# Nanobody mutations against elongation factor 1-beta

The target is elongation factor 1-beta from the TACK group of archaea, possibly a single domain of it: MAENALLIEIIPDDPDVNLDEILKKIQDTLPADVTLKDYKVEPFVFGLNKLKIMLIIPEKEGLTTEIEETINSIPGISAEILSITRL

The starting nanobody, numbered sequentially along its chain, is: QVQLVEYGGGSVQAGGYLRLSCVASGSISSLNYMGWYRQAPGKERELVASITLGGKTNYADSVKGRFTISRDNAKNTVYLQMNSLKPEDTAVYYCAAVARYRRGLDYWGQGTQVTVSS

All structures and outcomes here come from a structure prediction model rather than measurement, and may not reflect real binding.

## CDR1 and CDR3 on the target surface

What do Tyr33Lys and Arg103Thr do to the starting nanobody, the initial reference? Tyr33 in CDR1 lies against the target's Asp13, Asp14, Phe46 and Leu48, while Arg103 in CDR3 contacts Ile11, Ser78 and Ala79 and hydrogen-bonds to Asn72 and the Ala79 backbone.

Predicted binding is reduced, and the nanobody cannot be placed reliably. Two well-connected side chains change at once, so either could be responsible.

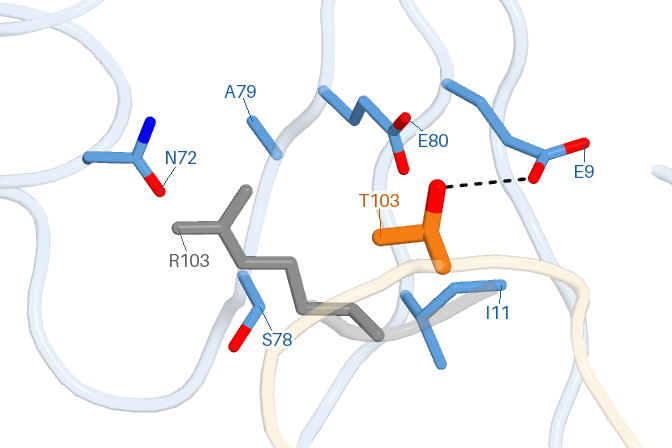
Arg103Thr near the target's Ile11, Asn72, Ser78 and Ala79, with the old side chain gray, the new one orange and target residues blue. In every panel, a dashed line is a polar contact in that particular model; a bond that most other predictions lack is treated as absent in the text.

How does Tyr33Ile fare with Gly104Ala? The first replaces the same tyrosine, and the second a CDR3 glycine that only grazes the target's Glu9, Ile11 and Phe44.

This candidate is expected to be a much stronger binder and becomes the reference. Ile33 keeps only the Phe46 contact. Ala104 rests on the target's Ile11 and Phe44, and its backbone hydrogen-bonds to Glu9 and Lys50. The binder's Arg103 leaves Ser78, while Arg100 gains a salt bridge to Glu9 and hydrogen bonds to Ser78. The added methyl group may help seat CDR3, though the two mutations share the credit.

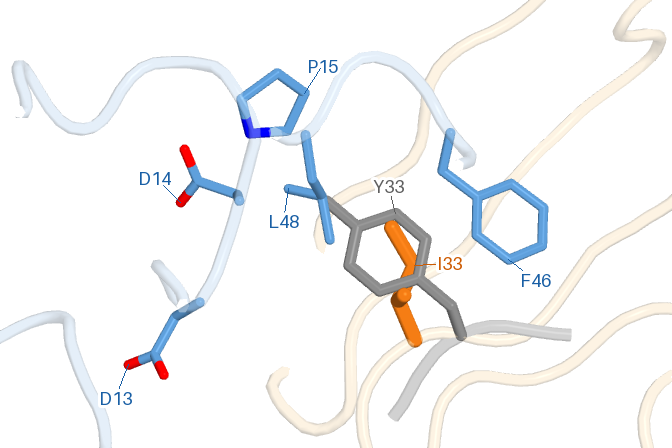
Tyr33Ile beside the target's Asp13, Asp14, Phe46 and Leu48.

## Around the target's Phe46, Asp14 and Asp16

What follows from Leu31Ile, Asn58Tyr and Val98Leu together? Leu31 in CDR1 and Asn58 in CDR2 have no lasting target contact, whereas Val98 in CDR3 sits against the target's Phe44 and Phe46.

The candidate scores below the reference. Ile31 and Tyr58 remain uninvolved, and Leu98 meets the same two rings. The binder's Arg103 reaches Glu80, but Arg100 loses its links to Glu9, Ala79 and the Ser78 backbone, which may explain the decline.

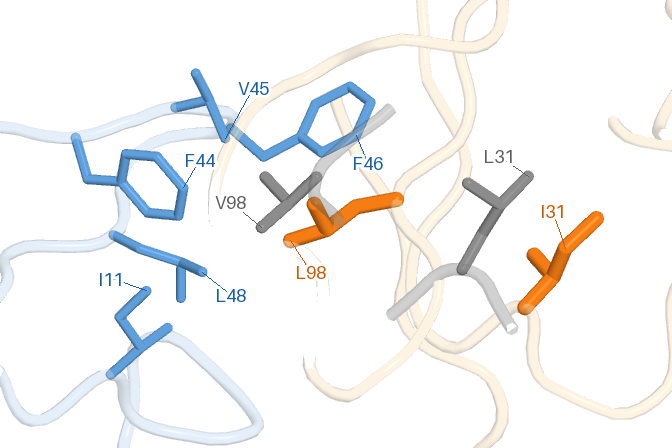
Val98Leu and Leu31Ile, shown with the target's Phe44, Val45 and Phe46.

What about Ile33Val with Lys56Arg? Ile33 touches the target's Phe46, and Lys56 in CDR2 forms salt bridges with Asp14 and Asp16.

Predicted binding is greatly reduced. Val33 touches both Phe46 and Leu48, and Arg56 keeps both salt bridges, so the local contacts do not explain the result. Farther away, the binder's Arg100 loses its hold on Ala79 and the Ser78 backbone.

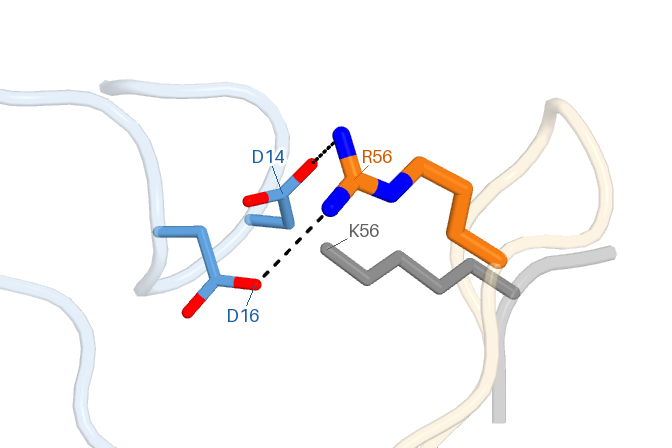
Lys56Arg next to the target's Asp14 and Asp16.

How does Val98Leu behave alongside Met34Glu? Val98 contacts the target's Phe44 and Phe46, while Met34 in CDR1 only brushes Phe46.

The pair is expected to hurt. The nanobody shifts, Leu98 adds a contact with the target's Val45, and Glu34 stays peripheral. The binder's Ile33, Lys56 and Asn58 pick up contacts, but Arg100 loses its bonds to Glu9 and Ser78, apparently a poor exchange.

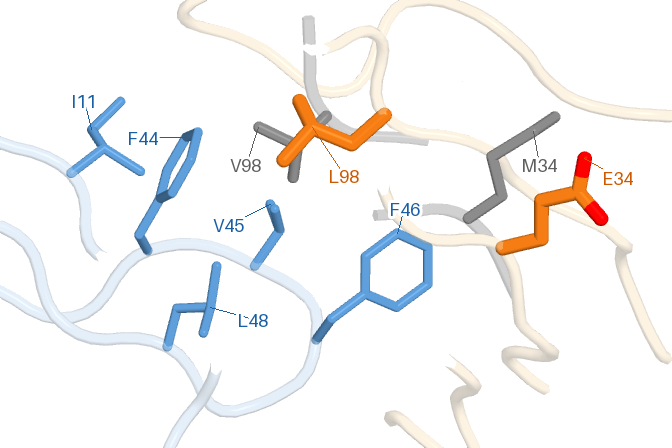
Val98Leu and Met34Glu, with the target's Phe44, Val45 and Phe46.

And if Met34Glu is paired with Asn32Val? Met34 is at the edge of the target's Phe46, and Asn32 in CDR1 only skims Ile11, Pro12 and Asp13.

This is expected to be a far weaker binder, with no dependable docking arrangement. Position 34 usually points into a nanobody's core, where a charge could disturb CDR1, but neither mutation is isolated here.

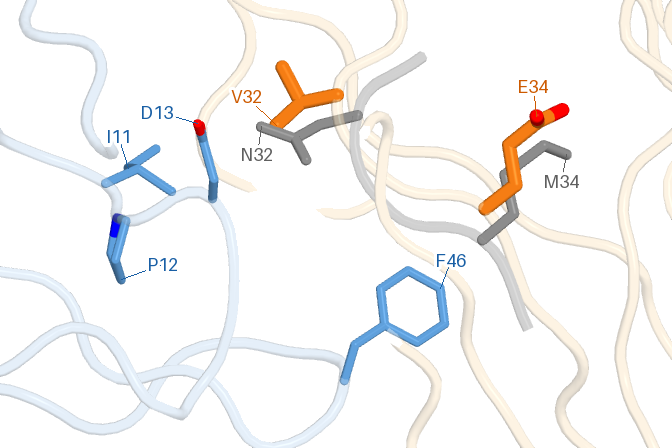
Asn32Val and Met34Glu near the target's Ile11, Pro12, Asp13 and Phe46.

## The Ile11 and Ser78 patch and the Phe46 pocket

What happens with Leu31Ile, Asn32Val and Arg100Phe? Leu31 has no regular target partner, and Asn32 lightly touches the target's Ile11 to Asp13. Arg100 in CDR3 bridges to Glu9, hydrogen-bonds to Ser78 and lies along Ala79 and Glu80.

Predicted binding is reduced. Ile31 stays out of the interface, Val32 meets the target's Asp13, and Phe100 covers Ile11, Pro12, Asp13, Ile77 and Ser78. In this combination, the new packing apparently does not repay the loss of the arginine's polar bonds and Ala104's backbone bonds to Glu9 and Lys50.

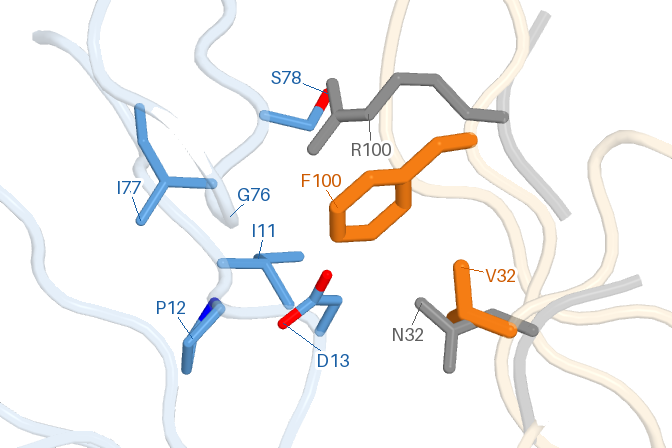
Arg100Phe and Asn32Val by the target's Ile11, Pro12, Asp13, Ile77 and Ser78, with the old binder overlaid on the new pose.

What does Gly35Ser do alone, at a CDR1 glycine in marginal contact with the target's Phe46?

It scores far below the reference, and no trustworthy complex emerges. Glycine has no side chain and probably leaves room for the Phe46 ring, which even serine could crowd.

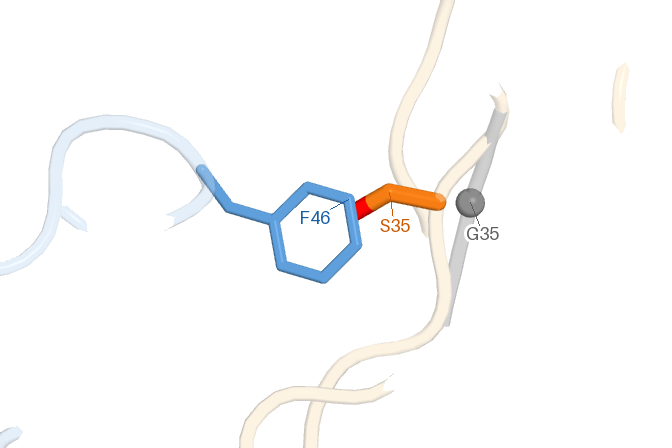
Gly35Ser beside the target's Phe46, with the variant overlaid on the earlier design's pose.

What is the effect of Val98Leu by itself, where valine meets the target's Phe44 and Phe46?

It is expected to hurt badly. Leu98 retains both partners, but the nanobody moves and its Arg100 loses the target's Glu9, Ala79 and Ser78 backbone. The longer side chain seems to favor a placement that suits this arginine poorly.

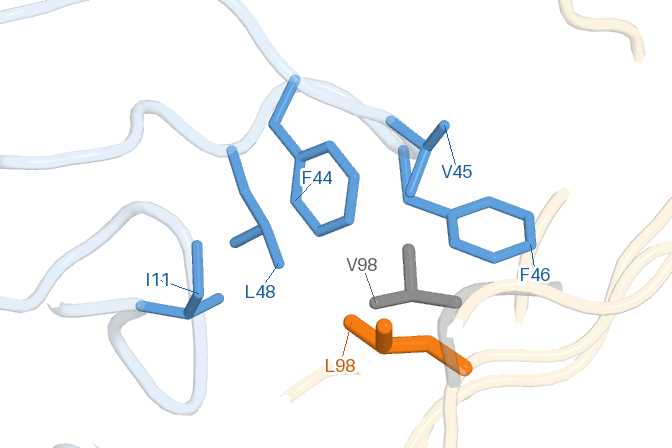
Val98Leu against the target's Phe44 and Phe46.

What if Asn32Val accompanies Val98Leu? Asn32 grazes the target's Ile11 to Asp13, and Val98 rests on Phe44 and Phe46.

The candidate is expected to be a weaker binder than the reference. Val32 makes no persistent contact, and Leu98 keeps both rings. The binder's Ile33 reaches Leu48 and Arg103 reaches Glu80. Arg100 switches its salt bridge from Glu9 to Asp13 and again loses Ala79 and the Ser78 backbone, a likely source of the penalty.

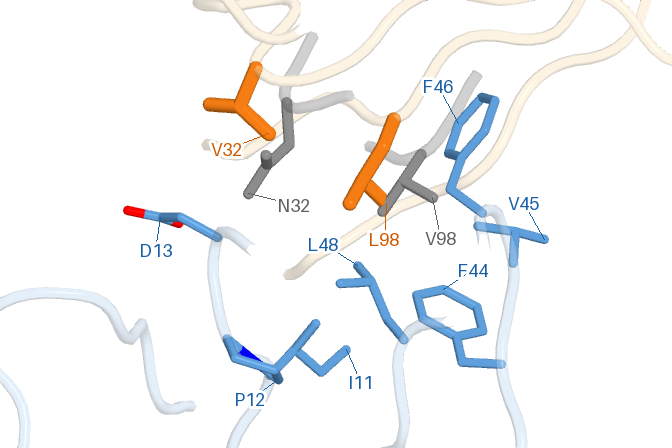
Val98Leu and Asn32Val, with the target's Ile11, Asp13, Phe44 and Phe46.

How do Gly35Asp, Arg100Glu and Leu105Trp fare together? Gly35 borders the target's Phe46, Arg100 bonds to Glu9 and Ser78, and Leu105 in CDR3 just brushes Phe44.

Predicted binding is sharply reduced, and the nanobody's position becomes uncertain. Asp35 could crowd Phe46, and Glu100 would face the target's Glu9 and Glu80 with like charge. The tryptophan's role cannot be separated out.

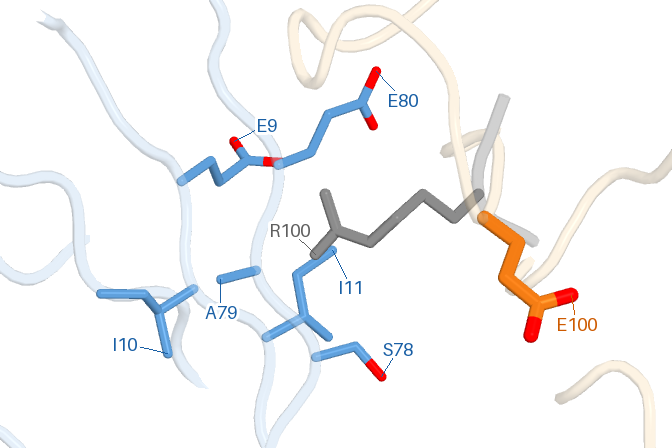
Arg100Glu among the target's Glu9, Ser78, Ala79 and Glu80.

What comes of combining Asn32Val, Val98Leu and Arg100Phe? Asn32 skims the target's Ile11 to Asp13, Val98 contacts Phe44 and Phe46, and Arg100 engages Glu9 and Ser78 to Glu80.

Predicted binding is improved, and this candidate becomes the reference. The nanobody shifts, with Val32 on the target's Asp13, Leu98 on both rings, and Phe100 across Ile11 to Asp13, Ile77 and Ser78. The binder's Ile33 gains Leu48 and Arg103 gains Glu80, while Ala104 gives up Glu9, Phe44 and Lys50.

Only Arg100Phe separates this candidate from the Asn32Val and Val98Leu pair, so the phenylalanine helps in this setting. Leu98 probably favors a placement that suits a ring on this partly hydrophobic patch better than an arginine needing well-aligned bonds.

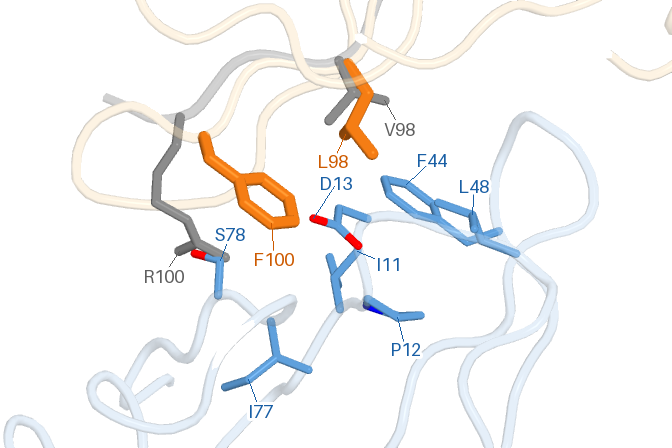
Arg100Phe and Val98Leu near the target's Ile11, Asp13, Phe44, Ile77 and Ser78, with the old binder overlaid on the new pose.

## Along the target's Phe44 to Leu48

What do Val32Lys, Ile33Trp and Met34Val do to CDR1? Val32 touches the target's Asp13, Ile33 contacts Asp13, Phe46 and Leu48, and Met34 grazes Phe46.

The candidate scores well below the reference and has no reliable placement. Tryptophan may be too bulky beside Phe46, though either neighboring mutation could also disturb the loop.

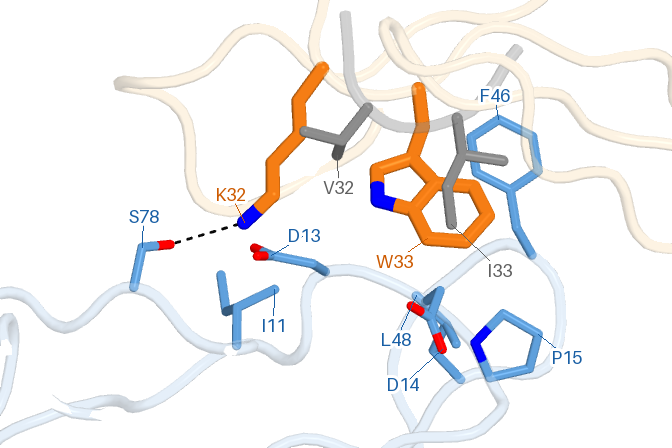
Ile33Trp and Val32Lys near the target's Asp13, Phe46 and Leu48.

How does Gly35Met fare, replacing the glycine that borders the target's Phe46?

This is expected to be a much weaker binder, with no convincing docked structure. A hydrophobic side chain fares poorly here, as polar serine does, suggesting that space matters more than chemistry.

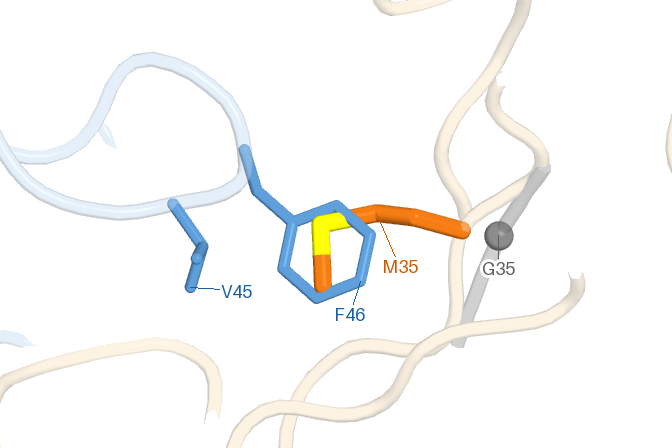
Gly35Met by the target's Val45 and Phe46, with the variant overlaid on the earlier design's pose.

What about Ile33Arg, Ala97Ile and Asp106Glu? Ile33 lies against the target's Asp13, Phe46 and Leu48. In CDR3, Ala97 scarcely reaches Phe46, and Asp106 contacts Phe44 and Val45.

Together they are expected to hurt severely, leaving the complex ill defined. A long, charged side chain at 33 may suit the hydrophobic Phe46 and Leu48 poorly, but the three effects cannot be disentangled.

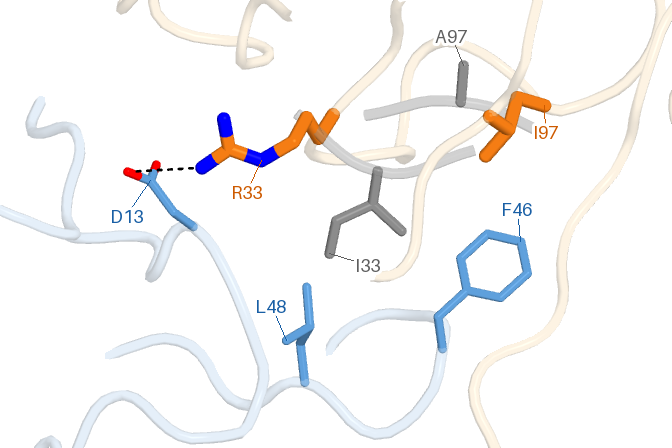
Ile33Arg and Ala97Ile, with the target's Asp13, Phe46 and Leu48.

What does Asp106Val do alone, where the aspartate sits against the target's Phe44 and Val45?

It is expected to help, and the candidate becomes the reference. Val106 keeps both partners, while the binder's Leu98 loses contact with Phe44. The likely benefit is chemical: a nonpolar side chain covers these hydrophobic residues without the cost of shielding a charge from water.

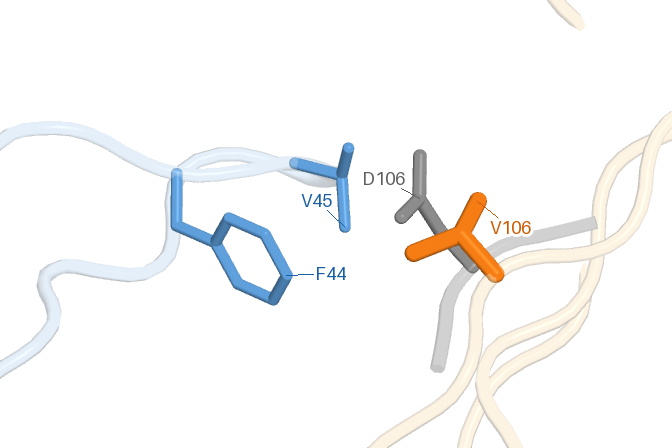
Asp106Val against the target's Phe44 and Val45.

## The resulting interface

The best design overall carries Asn32Val, Tyr33Ile, Val98Leu, Arg100Phe, Gly104Ala and Asp106Val. It has a confidently modelled interface and is expected to be a much stronger binder than the starting nanobody.

Its sequence is: QVQLVEYGGGSVQAGGYLRLSCVASGSISSLVIMGWYRQAPGKERELVASITLGGKTNYADSVKGRFTISRDNAKNTVYLQMNSLKPEDTAVYYCAALAFYRRALVYWGQGTQVTVSS

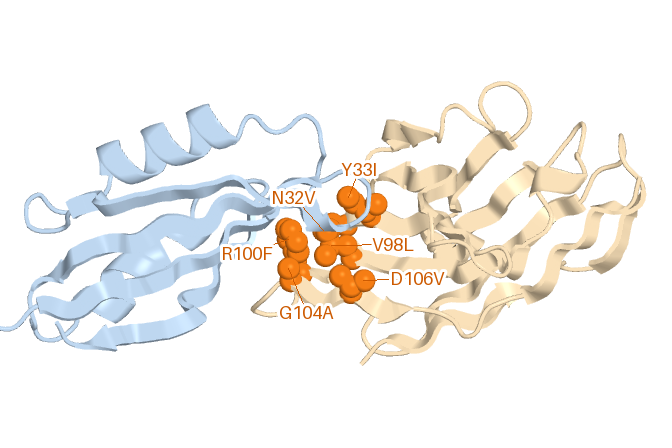
The whole final complex, with the target pale blue, the binder pale orange and side chains that differ from the start as orange spheres.

## What this target wants from a binder

The predictions favor a pocket around the target's Phe46, lined by the binder's Ile33, Tyr37, Leu47, Ser50, Ala96 and Leu98, with Tyr37 also hydrogen-bonding to the Phe46 backbone. They favor glycine at binder position 35, a medium-sized hydrophobic residue at 33, and nonpolar valine at 106 against the target's Phe44 and Val45.

On the target's Ile11, Asp13, Ile77 and Ser78, they favor an aromatic ring at binder position 100, in combination with Val32 and Leu98. Small Ala104 touches Ile11 and bonds through its backbone to Ser78. Positive charge remains where Lys56 pairs with the target's Asp14 and Asp16, and Arg103 lies against Glu80.

The predictions argue against any side chain tried at 35, and against Leu98 while Arg100 remains. Lysine, arginine or tryptophan at 33 and glutamate at 34 or 100 also look unfavorable, though each appears only alongside other mutations. Positions 98 and 100 are best judged together, since mutations in candidates that score below the reference can score above it when combined.